The nanobody in these designs covers a mostly helical surface, edged by loops, on a core-binding (CB) domain-containing protein from Candidatus Thorarchaeota. Nonpolar and charged side chains lie close together across this patch.

Target sequence: MEEKEFVAFMKKERKSDSTIAACLNDIMEFETYLEQKGTSLVKAIPSDLESFAQDYKNKKRTSKLMWTLSHFFEFIDNKELLFTARKIRKGKIKATRKPFKIKDFRGINSEHAIKLAEIGIDNVAKMLEVGKTSEMRLKLSKQTGLNIKIIEEIVKLSDLARIQGLKGIRARLYYNAGFDFLEKLRQTSPEELLQITREFVERTGFDGIAPLPKEAKGAIEAAKKLPDIIEW

Starting nanobody: EVQLVESGGGLVQAGGSLRLSCAASGFTLSNLVSTWYRQAPGKEREWVAAIMPNDYTSYADSVKGRFTISRDNSKNTVYLQMNSLKPEDTAVYYCNVFRPPPRRSDLDYWGQGTQVTVSS

Predicted complex (target, then binder):
């Protein structure tokens, strides 16, 4: 049923029969990949597409797959996946190999991480997608039974984790020391950040390691380059 | 009026146990970092243990495995359970609470201390 309509769509786009046959094989390959992950074409989200692209090491094959899938996403009017496929093909976003897992943040309650994972939210990329707005965070709170403050904490840690090297224990250090928003990192100096985090570690015995000067400078620079993607 | 009041100190034999309490009034502990320090005569004040708002705990090497910090938000109280006490644990124990980041917060309170004496 969908195959016939897609073929008609591609013929309207003036594609040859051999091109259409190759596209159908590419779509089937993506669908098989999604089924092995326990999802479907209808339920697919941008991170599923990014993971699929990451699993292909061949740059030419990846480009061709994204070209095909963009036509399919246009056909079904999925603007979000269409946008993502086009960006992957153009190289504007990197296919990520393994997004950082929420359960691996230092000090995370394992029961909270499990409840999020049960509804498909096991990594920072997914958390940032579904936790973007206050309304979305309230929905997650209701779905999981977790207090809204717990959802907010995990979204903040996930947002900090967009900075290279600021994952796991480092994300927890910056968060607990009071740098729980990227804007706070943008507004501080490397010297002040070092002073505050060092004093925090000393006063609390937090895992014993304050940031190094190079790390602190890099975190501030990265925070200034990252766009805001969460609405508070 | 803001107060932190330590209690539970006293004289105990080596190998014994004590439980210190730090009761807060005039403010809520649940979103603050709570810590215990100690100061023996003639020595500098020494950090002992901390508990974060998210219940993450940490301990000085000298007390790991013997001391346990905890917080009861319904009683607005922080505890330090001290087991296997040694004469070198003899000190005045102080409760401190603060809101991170340090130096930028006006919420940084200290108790008056409670004496712990461990006899050999």

Numbering is sequential along each chain, with no antibody scheme applied. At the start, the binder's CDR3 lies against the target helix that carries E192, I196, E199, F200, R203 and T204, while CDR2 reaches from that helix to the loops bearing target R106 and F206. All structures and effects on binding described here come from computational prediction, and none from an experiment. Each design is made from, and compared with, the best one so far, called the template.

## Design 1: P102L

Q: What happens when P102L replaces a CDR3 proline with leucine?

A: Predicted binding is greatly improved, and this design becomes the template. The proline rests against target E199 and F200, whereas leucine meets E199 and R203. Among other shifts, binder Y37 gains a hydrogen bond to the backbone of target R203. A longer side chain and freer backbone may let the loop settle better.

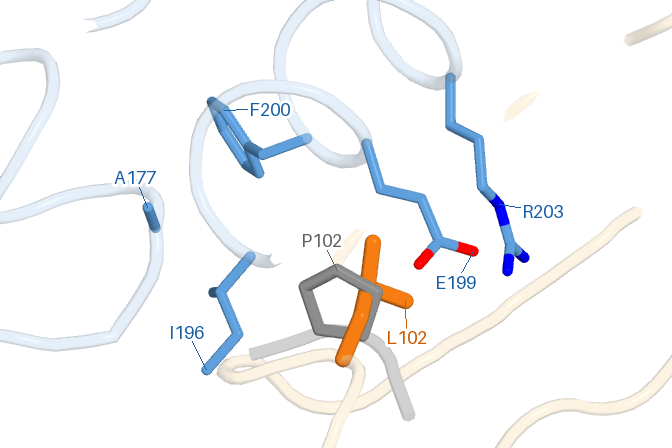
P102L beside target E199, F200 and R203, with the old side chain gray, the new one orange and target residues blue. Dashes in these pictures mark polar contacts in a single prediction; the text follows the consensus of the predictions, so the two can differ.

## Design 2: F98M

Q: How does F98M, exchanging a CDR3 ring for a flexible chain, fare?

A: It is expected to hurt, so the template stays. Phenylalanine touches target F200 and T204, and methionine trades these for R203. The flat, rigid ring probably fills this space better.

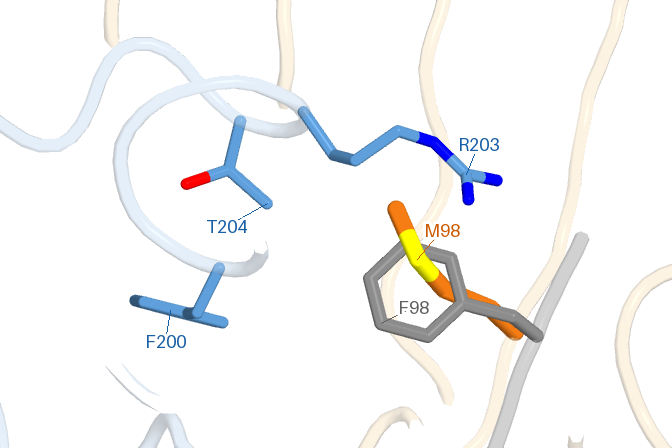
F98M with target F200, R203 and T204.

## Design 3: P100V

Q: What does P100V do at another CDR3 proline?

A: The calculation favors it, and it joins the template. Valine keeps the proline's contact with target A177 and adds G178 and F200, suggesting that a small branched side chain suits this nonpolar spot. Elsewhere, binder N54 gains a hydrogen bond to target N176, while binder S58 loses its bond to the backbone of target T204.

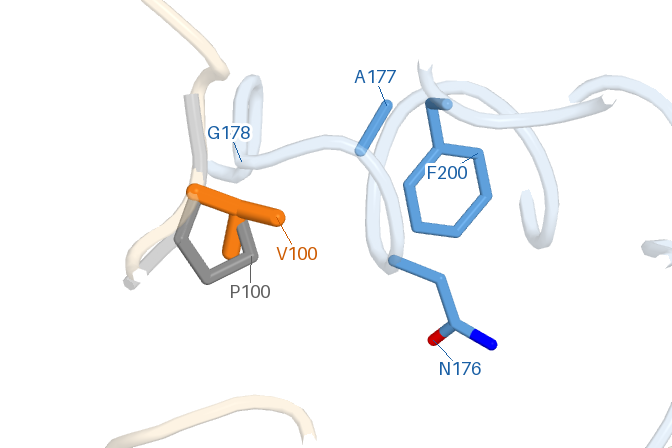
P100V with target A177, G178 and F200.

## Design 4: F98D

Q: What if F98D puts a negative charge near target R203?

A: Predicted binding is sharply reduced, and F98 is retained. In the template, the ring lies against target R203 and T204. With aspartate, the binder cannot be placed reliably, so there are no new contacts to interpret. A nearby opposite charge apparently does not make up for lost packing.

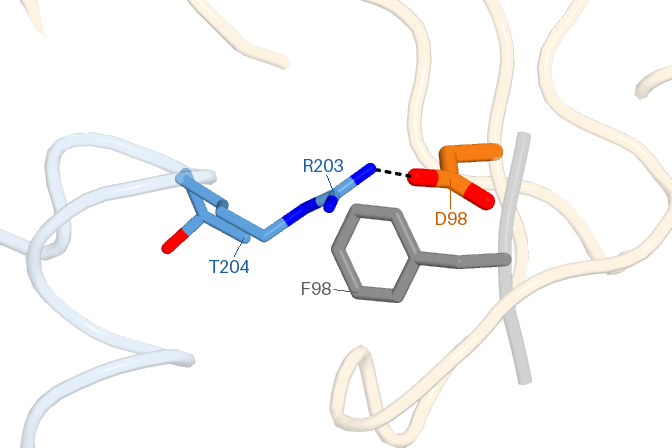
F98D with target R203 and T204.

## Design 5: P101K

Q: How does the neighboring CDR3 position 101 respond to P101K?

A: The mutation is strongly disfavored by the calculation and is dropped. Proline nestles against target G178, F179 and I196, but lysine only grazes G178 and K184. Binder V100 and L102 also lose contacts. A long, charged side chain seems poorly matched to this largely nonpolar patch.

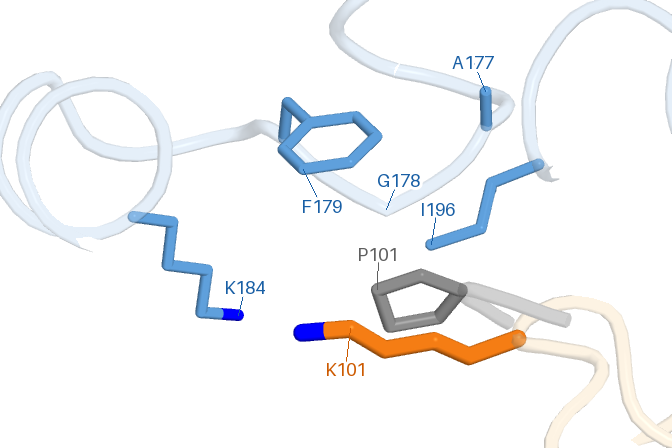
P101K with target G178, F179, K184 and I196.

## Design 6: N54Y, V100H, D108Q

Q: What comes of combining N54Y in CDR2 with V100H and D108Q in CDR3?

A: Together they are predicted to impair binding severely, and none is kept. The mutations replace residues that hydrogen bond to target N176, fit against A177, G178 and F200, and form a salt bridge with R203, respectively. No trustworthy arrangement emerges for the new complex, and the blame cannot be assigned to any one change.

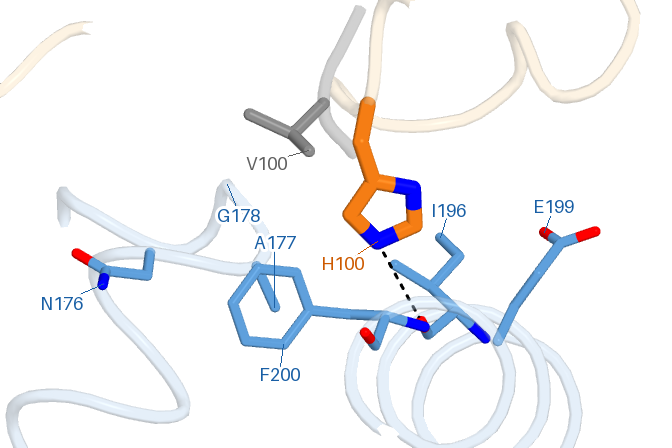
V100H with target A177, G178 and F200.

## Design 7: A50I

Q: What is the effect of adding bulk to CDR2 with A50I?

A: Predicted binding is reduced, so alanine stays. Both side chains touch target T204. Binder W47 gains a hydrogen bond, but binder N54 loses its bond to target N176, and binder Y56 loses packing against target R106 and F206. The larger residue may nudge CDR2 out of position.

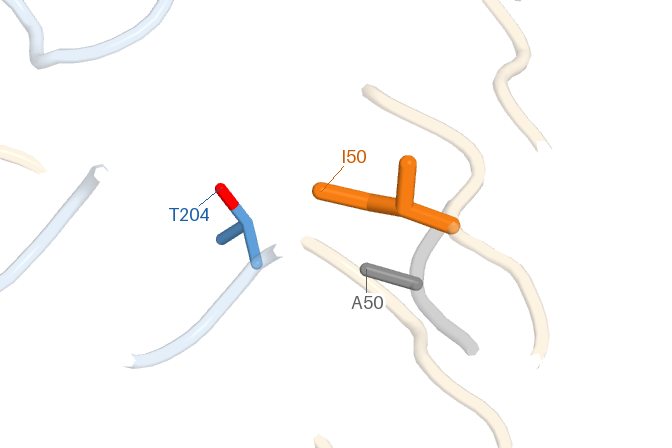
A50I with target T204.

## Design 8: F98L, R103N, D108W

Q: How does CDR3 take F98L, R103N and D108W together?

A: This set is expected to hurt a great deal and is discarded. Leucine only brushes target R203, while asparagine and tryptophan find no lasting partner. The salt bridges from binder R103 to target E192 and from binder D108 to target R203 disappear. Lost packing and lost charge pairing may both contribute.

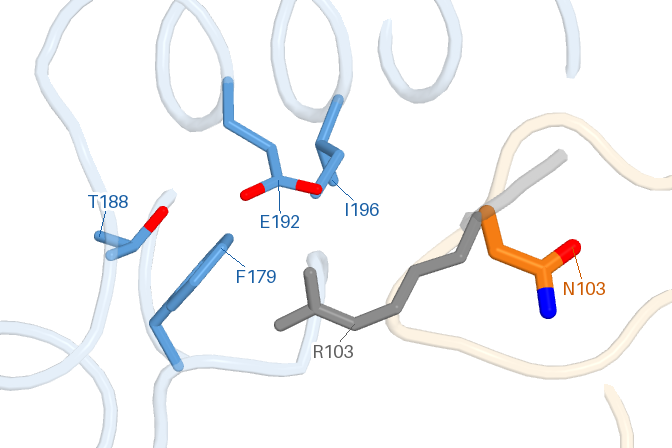
R103N with target E192 and I196.

## Design 9: S58I, F98L, R103Y

Q: What about S58I in CDR2, along with F98L and R103Y in CDR3?

A: The calculation heavily disfavors the combination, and the template stands. Isoleucine sits more fully against target G205 and F206 than serine does. However, leucine lacks the phenylalanine's contact with target T204, and tyrosine keeps target I196 but gives up the salt bridge to E192. These losses plausibly outweigh the added packing, though no mutation is isolated.

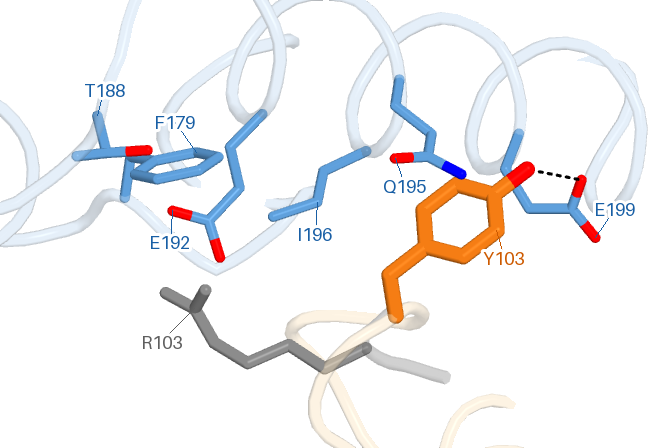
R103Y with target E192, Q195 and I196.

## Design 10: L29I

Q: What does L29I do in CDR1?

A: Predicted binding is essentially unchanged, and the template keeps leucine. Neither side chain makes steady contact with the target, which probably explains the indifference.

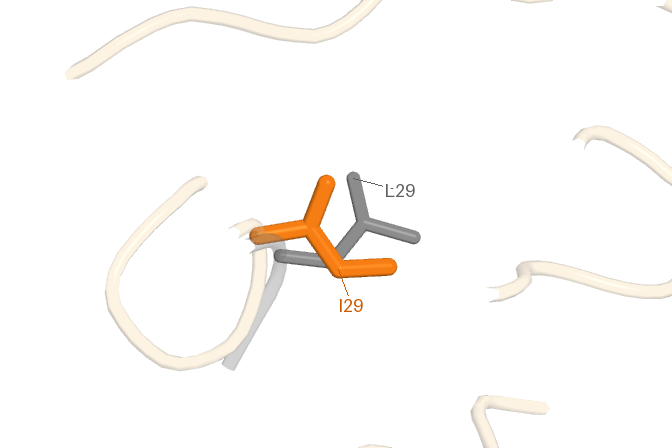
L29I, with no target residue near enough to be drawn.

## Design 11: L29I, P53L, N54G

Q: What if L29I is accompanied by P53L and N54G in CDR2?

A: The trio is expected to help, and all three enter the template. Leucine 53 reaches target Y175, which proline does not. Glycine gives up the hydrogen bond to target N176 and most contact with E153. Meanwhile, binder M52 adds packing against target T204 and F206, and binder Y56 gains a hydrogen bond to target D207. Since L29I alone is neutral, the gain likely comes from CDR2, though its two mutations cannot be separated.

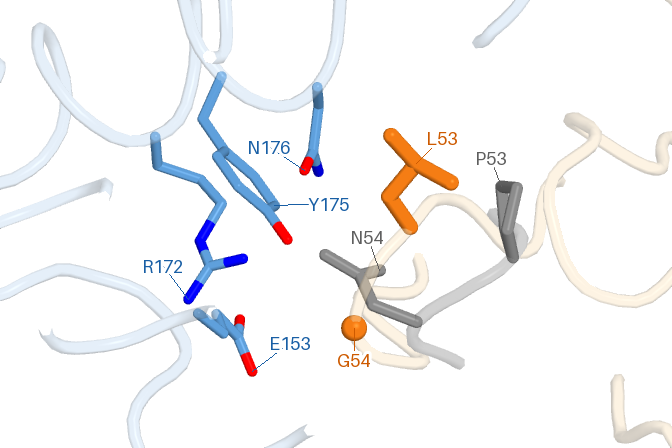
P53L and N54G with target E153, Y175 and N176.

## Design 12: V33I, L102S, D106S

Q: Where do V33I in CDR1 and L102S and D106S in CDR3 lead?

A: Predicted binding is greatly reduced, and none carries forward. Serine 102 hydrogen bonds to target E199 and R203, replacing leucine's packing against E199, F200 and R203. Isoleucine 33 makes closer contact with target F200 and T204, and binder position 106 still has no steady partner. Binder Y56 also loses its bond to target D207. The new polar contacts may not repay the lost nonpolar burial, but L102S is not tested alone.

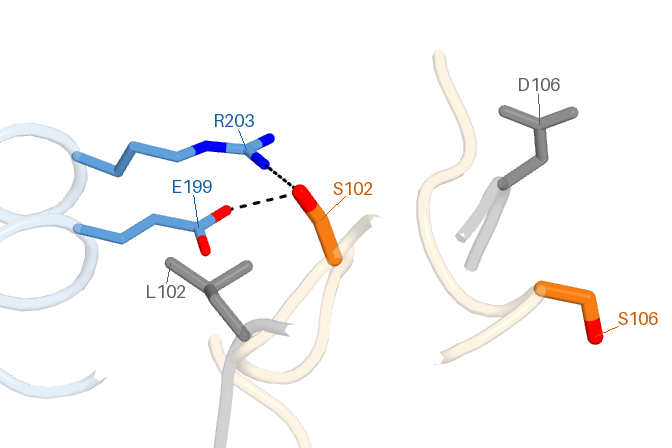
L102S and D106S near target E199 and R203, with the old binder overlaid on the new pose.

## Design 13: T35D, M52V, G54N

Q: What follows from T35D in CDR1 with M52V and G54N in CDR2?

A: They are predicted to impair binding markedly and are set aside. Valine retains target N176 and F200 but lacks methionine's reach to T204 and F206. Aspartate, like threonine, only skims the target. Asparagine touches target E153 and hydrogen bonds to Y175, while binder Y56 loses its bond to target D207. Reduced CDR2 packing is one possible cause among these coupled changes.

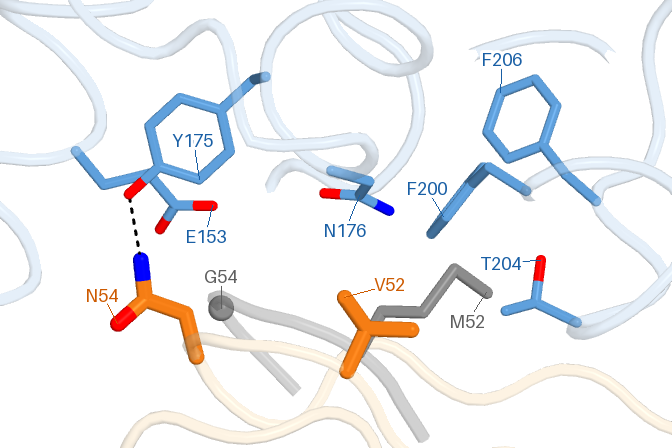
M52V and G54N with target E153, Y175, F200, T204 and F206.

## Design 14: Y56F

Q: What happens when Y56F removes a hydroxyl group from CDR2?

A: The calculation disfavors it, so tyrosine remains. Phenylalanine still lies against target R106, G107, R172 and F206, but cannot hydrogen bond to D207. Binder L53 also loses contact with target Y175. The hydroxyl appears to help hold the loop in place.

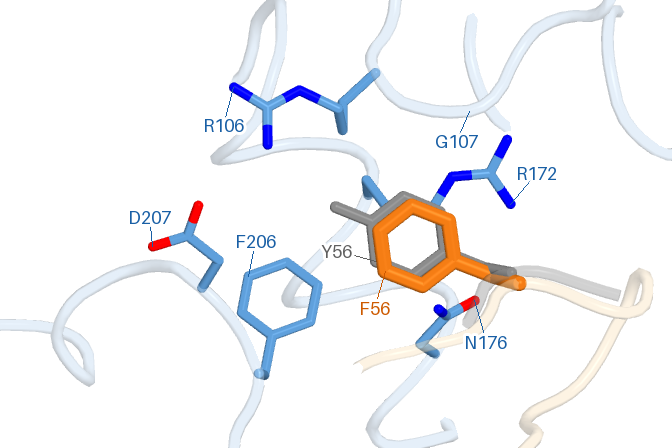
Y56F with target R106, R172, F206 and D207.

## What this target wants

The best overall is design 11, carrying L29I, P53L, N54G, P100V and P102L. Its predicted binding is greatly improved over the start, and its interface is modelled with confidence.

Final nanobody: EVQLVESGGGLVQAGGSLRLSCAASGFTISNLVSTWYRQAPGKEREWVAAIMLGDYTSYADSVKGRFTISRDNSKNTVYLQMNSLKPEDTAVYYCNVFRVPLRRSDLDYWGQGTQVTVSS

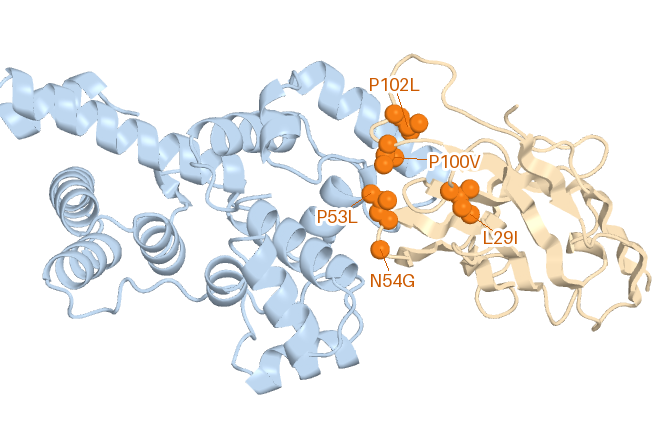
The whole final complex, with the target pale blue, the binder pale orange and side chains that differ from the start as orange spheres.

The predictions favor a nonpolar CDR3 face against the target surface around A177, I196, F200 and R203: an aromatic ring at binder position 98, valine at 100, proline at 101 and leucine at 102. Polar contacts flank this face. Binder R103 pairs with target E192, and target R203 is held by a salt bridge from binder D108 and hydrogen bonds from binder N96 and Y37.

In CDR2, the favored pattern is a small residue at 50 and a tyrosine at 56 whose hydroxyl reaches target D207. Methionine at 52 and leucine at 53 beside glycine at 54 also belong to the best arrangement, although their support, like that for binder R103 and D108, comes only from combined mutations.

The predictions argue against aspartate or methionine at binder position 98, lysine at 101, extra bulk at 50 and removal of the hydroxyl at 56. More tentatively, they discourage giving up the salt bridges or trading CDR3's nonpolar packing for hydrogen bonds.